User: A phenylalanine in a loop, just ahead of a short helix, marks the site on the target, a bacterial Xcc1710-like domain-containing protein. What makes a minibinder suit that surface?

The target sequence is: MKFSVVDQSNGYTIQGYTDNSVTVNGTVFSKSLVVMAERVIPDWRPDSFQALQETDFAAFVDLRPDLVVLGTGQQQRFPDPQLYRALIEAGIGIEVMTTPAACRTYNILTSEGRRVISALLFS

The starting binder, 71 residues long, is: MSPEIKRLLRRFEELAAEYRREKRGKATDVQNESFASALYAVRYVLETGDESWIRKILKRNISKLESLLAA

Reply: All structures and outcomes here are computed rather than measured, with binding effects predicted by scoring modelled interfaces. The binder's second helix runs past the target's Gln76, Phe78, Asp80 and Pro81. Its third meets the target helix bearing Arg85, Ile88 and Glu89, and both reach the strand containing Glu95. Each variant is compared with the template, the best design so far.

User: What happens with the binder substitutions Tyr40 to Leu and Lys64 to Arg?

Reply: Tyr40 rests on the target's Phe78, and Lys64 forms a salt bridge with its Glu95. The variant ranks far lower. It has no reliably modelled placement, so its contacts cannot explain the drop or single out either substitution.

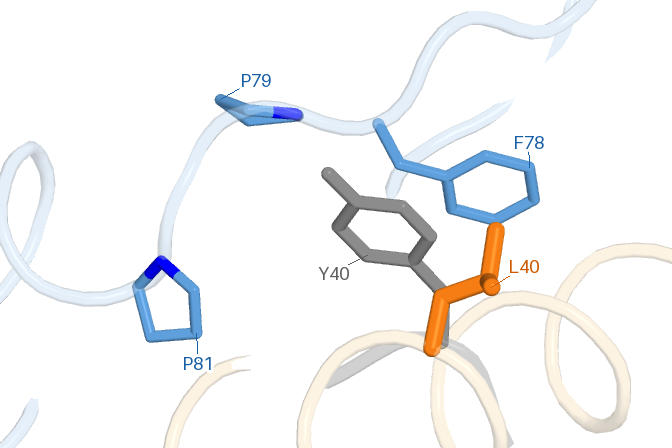
Binder Tyr40 to Leu near Phe78, Pro79 and Pro81, with the old side chain gray, the new one orange and target residues blue. Throughout, dashed lines are the polar contacts of just the one model drawn; the description keeps to bonds found in a majority of the models.

User: How about Asp29 to Trp with Lys64 to Ile?

Reply: Asp29 only grazes the target's Arg104, while Lys64 pairs with Glu95. This variant is expected to be a much weaker binder. Trp29 reaches the target's Pro100 and Ala101, but Ile64 cannot form a salt bridge. Losing that charge pair may outweigh the added packing, though the bulky tryptophan could also be responsible.

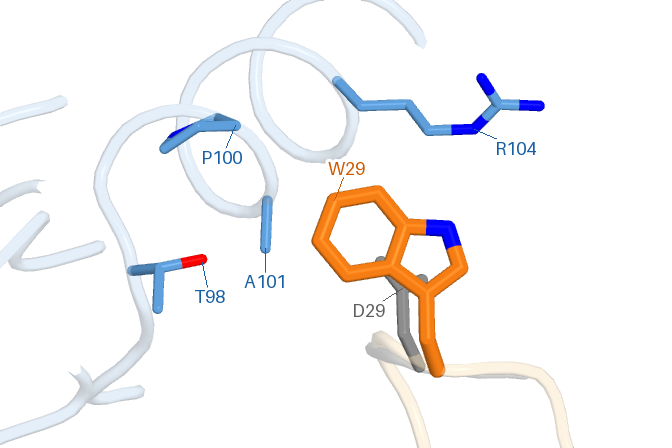
Asp29 to Trp, with target Thr98, Pro100, Ala101 and Arg104.

User: And Ser34 to Ala with Tyr44 to Phe?

Reply: Ser34 hydrogen-bonds to the target's Glu95, and Tyr44 to its Asp80 while lying against Pro81. Binding is predicted to be far weaker. Each substitution removes a hydroxyl: Ala34 hardly meets Glu95, Phe44 makes no lasting contact, and the binder's Val45 leaves Pro81. Leaving Glu95 without its serine partner is one plausible cost, but it is not isolated.

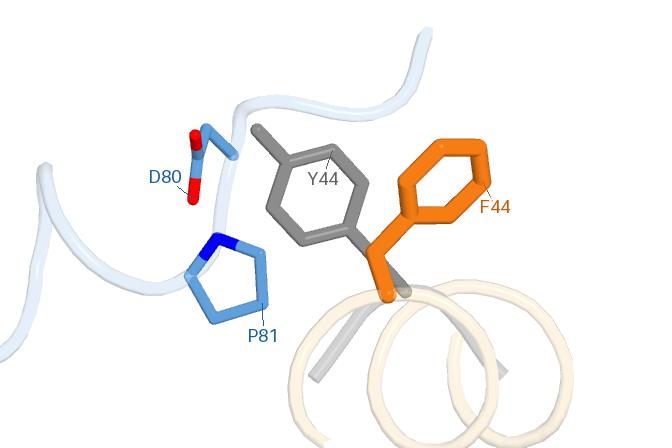
Tyr44 to Phe, with target Asp80 and Pro81.

User: What about Glu33 to Asp and Ile57 to Phe?

Reply: Glu33 lies against the target's Gln76 and Met97 and hydrogen-bonds to the backbone of Thr98. Ile57 just brushes Pro81 and Ile88. The variant is far inferior by the score. Asp33, one carbon shorter, loses the Thr98 bond. Phe57 packs against Pro81, Tyr84 and Ile88, but the binder's Trp53 loses Pro81. Either shortened reach or crowding could explain the result.

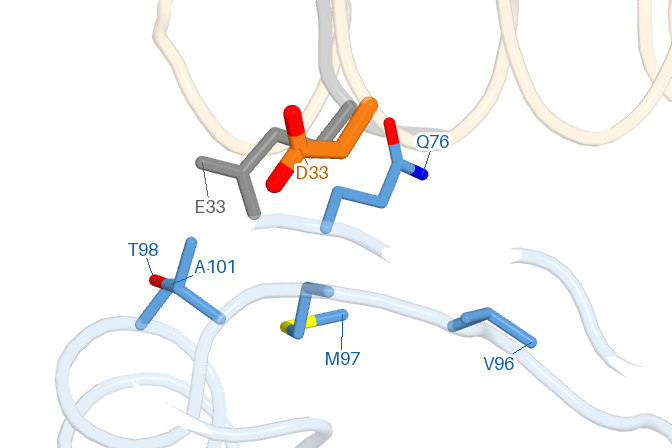
Glu33 to Asp, with target Gln76, Met97 and Thr98.

User: What do Glu33 to Gln and Lys56 to Leu do?

Reply: Glu33 spans the target's Gln76, Met97 and Thr98, and Lys56 makes a salt bridge with its Glu89. This variant is predicted to bind more tightly and becomes the template. Gln33 keeps the same contacts without the charge, while Leu56 trades the salt bridge for packing on Ile88 and Glu89. The binder's Asp50 also pairs with the target's Arg85. Covering the nonpolar Ile88 may help, as may a neutral amide beside the target's backbone.

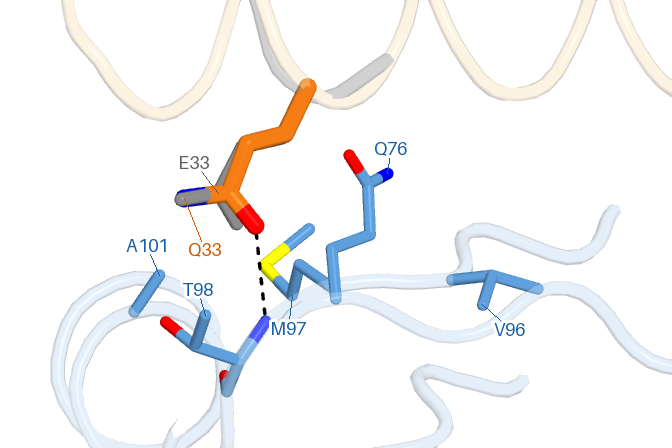
Glu33 to Gln, with target Gln76, Met97 and Thr98.

User: How does Ala36 to Thr with Tyr44 to His fare?

Reply: Ala36 touches the target's Phe78, and Tyr44 contacts Asp80 and Pro81. The ranking is about the same, so the template stays. Thr36 still meets Phe78, and His44 preserves both the packing and the hydrogen bond to Asp80, so both seem adequate stand-ins. The Asp50 salt bridge disappears at no evident cost.

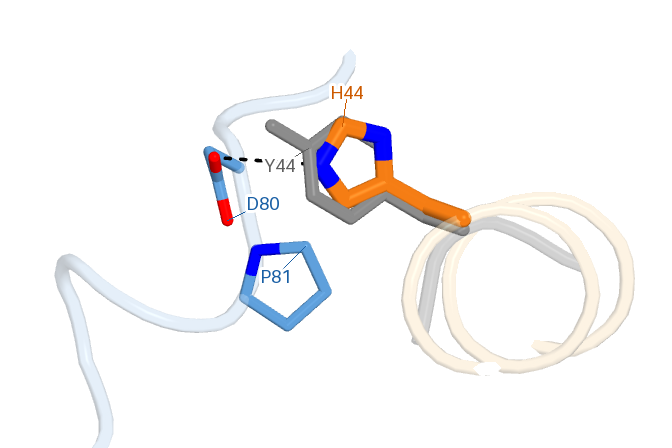
Tyr44 to His, with target Asp80 and Pro81.

User: Suppose Tyr44 goes to Lys and Arg60 to Tyr?

Reply: Tyr44 hydrogen-bonds to the target's Asp80. Arg60 lies against Ile88 and Gly91, bonding to the Ile88 backbone. The variant ranks higher, and both substitutions carry forward. Lys44 packs on Asp80 and Pro81 without the hydrogen bond, and the binder's Ala41 now meets Pro81. Tyr60 covers Ile88 and Gly93 and bonds to the backbone of Ile94. A flat ring may suit the opening beside a glycine, and lysine may suit the acidic Asp80, but neither earns the credit alone.

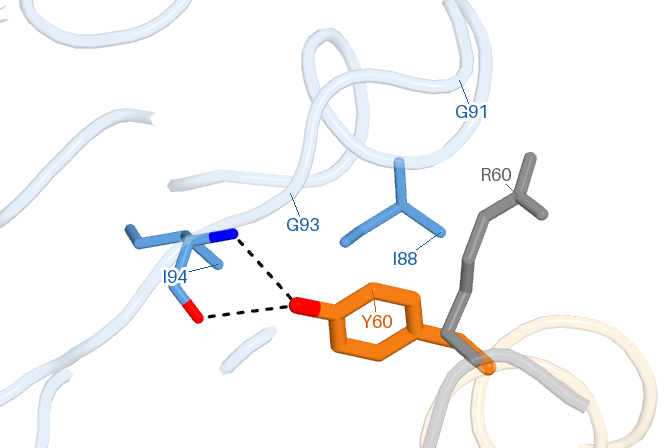
Arg60 to Tyr, with target Ile88, Gly91, Gly93 and Ile94.

User: What comes of Trp53 to Glu and Leu56 to Asn?

Reply: Trp53 spreads over the target's Pro81, Gln82, Arg85 and Ile88, hydrogen-bonding to Gln82. Leu56 covers Ile88 and Glu89. A much weaker binder is expected. Glu53 makes only a salt bridge with Arg85, Asp50 loses its own, and Asn56 scarcely reaches the target. Two polar replacements probably strip too much nonpolar cover from this helix.

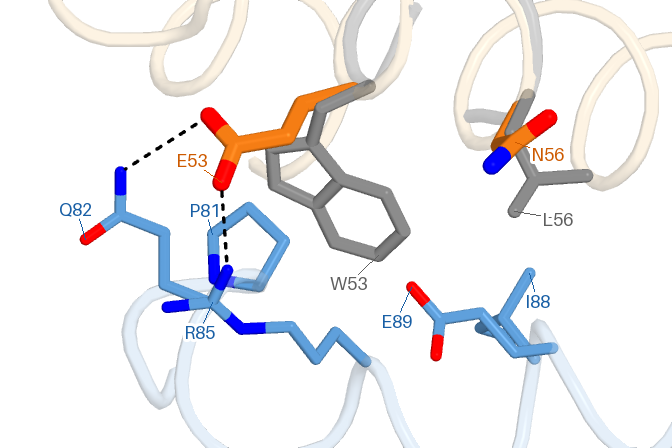
Trp53 to Glu and Leu56 to Asn, with target Pro81, Gln82, Arg85, Ile88 and Glu89.

User: And Lys44 to Arg with Tyr60 to His?

Reply: Lys44 leans on the target's Asp80 and Pro81, and Tyr60 on Ile88 and Gly93, with a bond to Ile94. Predicted binding is essentially unchanged. Arg44 adds a salt bridge with Asp80, while His60 keeps the packing but loses the bond, and the binder's Ala41 and Leu56 slip away. Gains and losses may cancel.

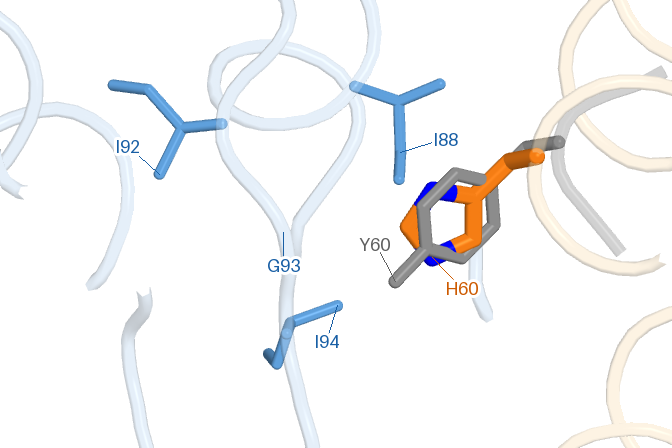
Tyr60 to His, with target Ile88, Gly93 and Ile94.

User: How do Lys44 to Phe and Trp53 to Tyr compare?

Reply: Lys44 touches the target's Asp80 and Pro81, and Trp53 covers four residues from Pro81 to Ile88. The variant is level with the template by the score. Phe44 keeps both contacts, and Tyr53 keeps all four, bonding to the Pro81 backbone. Position 44 apparently needs neither a charge nor a hydroxyl here, which casts suspicion on the earlier Ser34 to Ala, although that template differed.

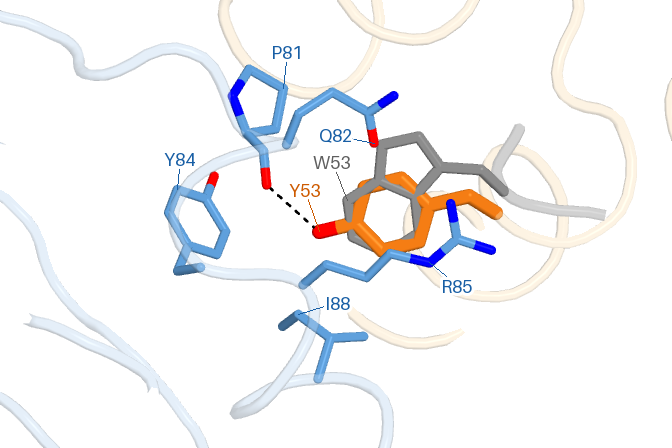
Trp53 to Tyr, with target Pro81, Gln82, Arg85 and Ile88.

User: What about Ser52 to Gln and Tyr60 to Lys?

Reply: Ser52 skims the target's Arg85, while Tyr60 engages Ile88, Gly93 and Ile94. This one ranks about equally. Gln52 has no persistent contact, Lys60 only grazes the target, and the binder's Ala41 and Leu56 lose their packing, though its Val30 gains Ala101. The contacts do not explain why so little changes, but the ring at 60 seems dispensable.

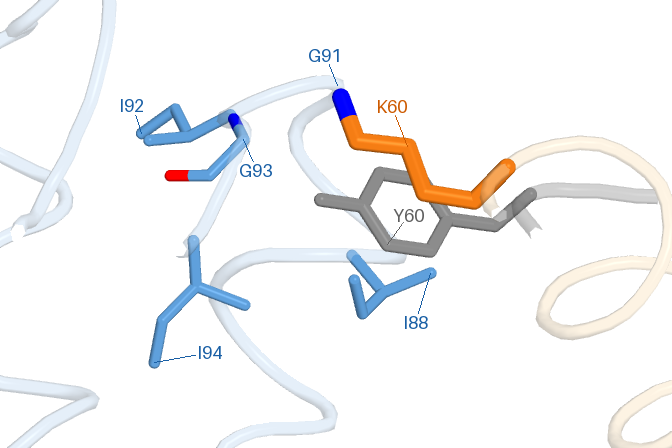
Tyr60 to Lys, with target Ile88, Gly91, Ile92, Gly93 and Ile94.

User: And Asp50 to Gly with Leu56 to Ile?

Reply: Asp50, in a binder loop, pairs with the target's Arg85, and Leu56 rests on Ile88 and Glu89. The variant is expected to bind about as well. Gly50 gives up the salt bridge, and Ile56 makes only glancing contact. Neither the bridge nor a close fit at 56 appears essential.

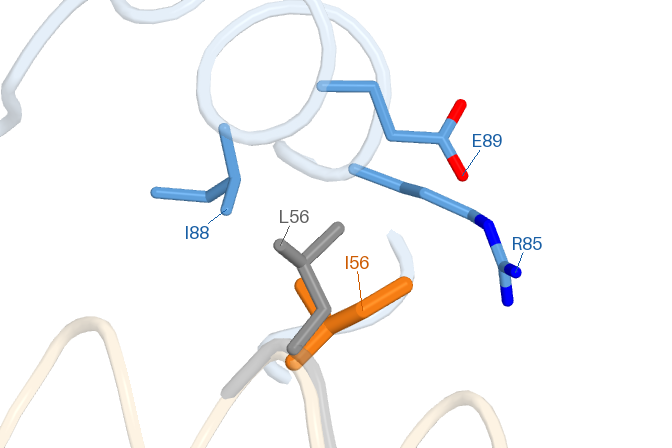
Leu56 to Ile, with target Arg85, Ile88 and Glu89.

User: What follows from Asp50 to Ser and Ile57 to Leu?

Reply: Asp50 has its bridge to the target's Arg85, and Ile57 lightly touches Pro81, Tyr84 and Ile88. The ranking hardly moves. Ser50 merely brushes Arg85, Leu57 settles against Pro81, and the binder's Trp53 loses its packing on Gln82. Leucine probably fits because it matches isoleucine in size and character.

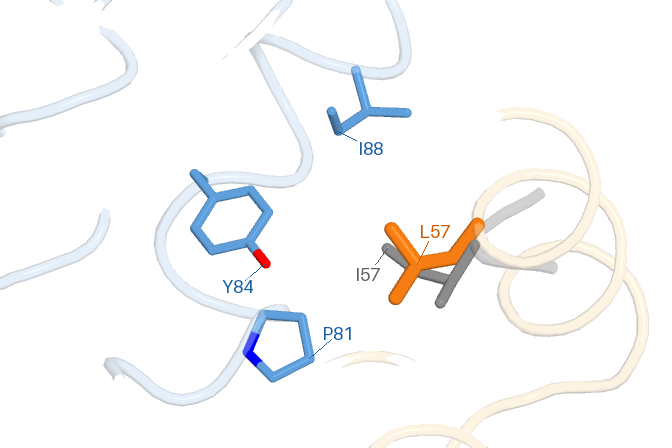
Ile57 to Leu, with target Pro81, Tyr84 and Ile88.

User: How about Ala36 to Gly and Lys44 to His?

Reply: Ala36 sits on the target's Phe78, and Lys44 on Asp80 and Pro81. No real change in affinity is predicted. Gly36 nearly loses Phe78, while His44 keeps the packing and adds a hydrogen bond to Asp80. The effects may offset, or both may be small.

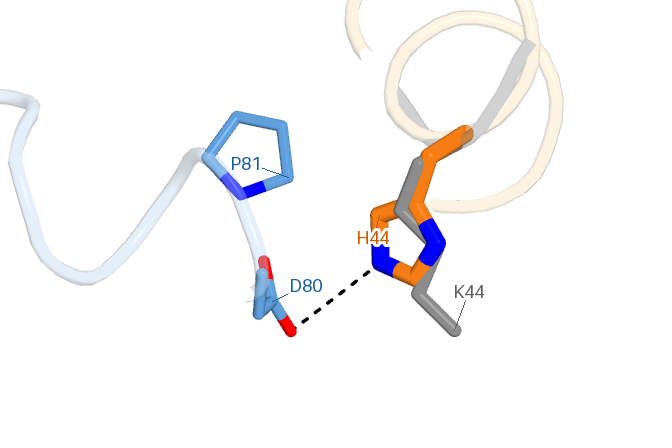
Lys44 to His, with target Asp80 and Pro81.

User: And Tyr40 to Lys with Lys44 to Ser?

Reply: Tyr40 packs against the target's Phe78, and Lys44 against Asp80 and Pro81. The variant is comparable by the score. Lys40 still lies on Phe78, presumably through its long carbon chain, so a ring is not required. Ser44 retains only Pro81, which the binder's Ala41 no longer meets.

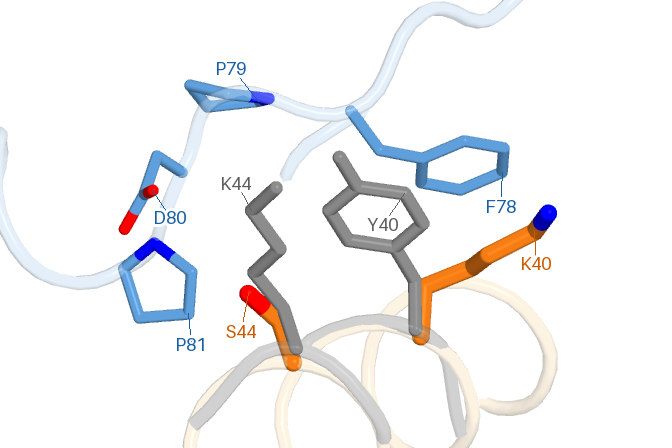
Tyr40 to Lys and Lys44 to Ser, with target Phe78, Pro79, Asp80 and Pro81.

User: What do Ser52 to Asp and Trp53 to Leu give?

Reply: Ser52 is at the fringe of the target's Arg85, while Trp53 spans Pro81, Gln82, Arg85 and Ile88. The variant ranks alongside the template. Asp52 stays marginal, and Leu53 keeps only Gln82 and Arg85. A smaller nonpolar side chain seems sufficient, at least with Leu56 still covering Ile88.

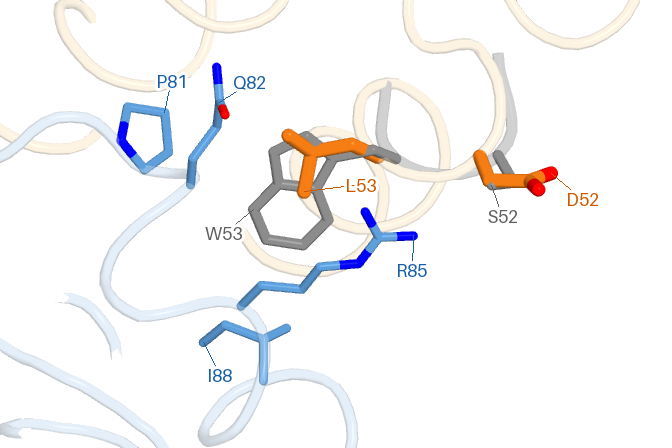
Ser52 to Asp and Trp53 to Leu, with target Pro81, Gln82, Arg85 and Ile88.

User: And Lys44 to Met with Trp53 to Phe?

Reply: Lys44 meets the target's Asp80 and Pro81, and Trp53 covers the neighbouring helix and bonds to Gln82. Similar binding is expected. Met44 keeps Pro81, and Phe53 packs on Pro81, Gln82 and Arg85 without a hydrogen bond. Packing probably matters more than that bond.

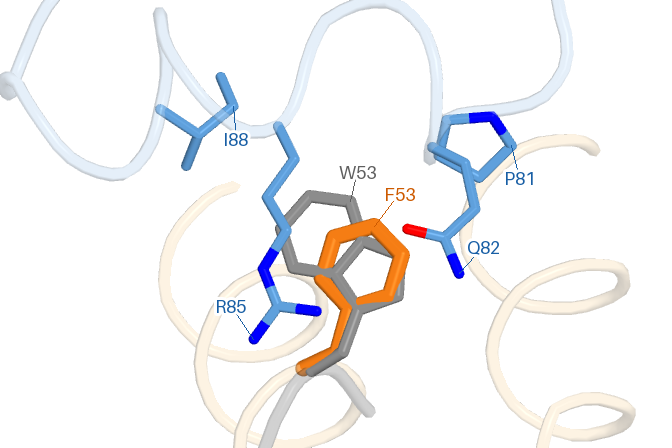
Trp53 to Phe, with target Pro81, Gln82, Arg85 and Ile88.

User: Which design is best overall, and what does this target want?

Reply: The best carries Glu33 to Gln, Tyr44 to Lys, Lys56 to Leu and Arg60 to Tyr. It ranks far higher than the start, with a confidently modelled interface.

Its sequence is: MSPEIKRLLRRFEELAAEYRREKRGKATDVQNQSFASALYAVRKVLETGDESWIRLILKYNISKLESLLAA

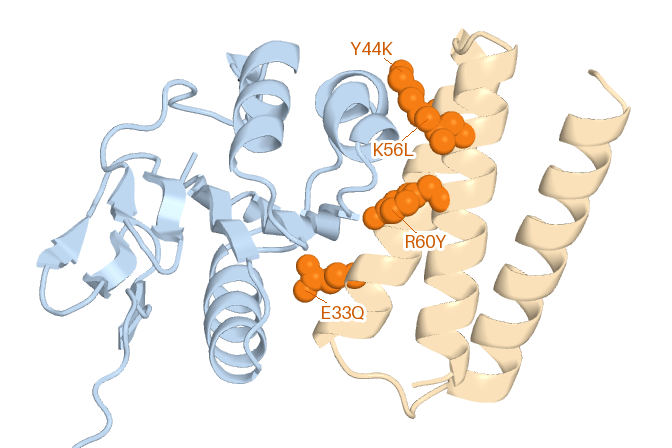
The final complex, with the target pale blue, the binder pale orange and the substituted side chains as orange spheres.

The predictions favor nonpolar cover over the target helix from Pro81 to Glu89: an aromatic residue or leucine at binder position 53, and leucine or isoleucine at 56. Tyrosine at 60 extends that cover, though histidine and lysine are tolerated. At Phe78, they favor tyrosine or lysine at 40, with a small neighbour at 36.

Along the target's strand, they favor glutamine at 33, long enough to reach the Thr98 backbone, and keeping Ser34 and Lys64 as partners for Glu95. Every variant altering either partner ranks far lower, though always with another substitution present. Positions 44, 50 and 52 are permissive, and salt bridges to Asp80, Arg85 and Glu89 appear optional.

The predictions argue against making 53 and 56 polar together. With less certainty, since each comes paired, they also argue against aspartate at 33, leucine at 40 and bulky rings at 29 or 57.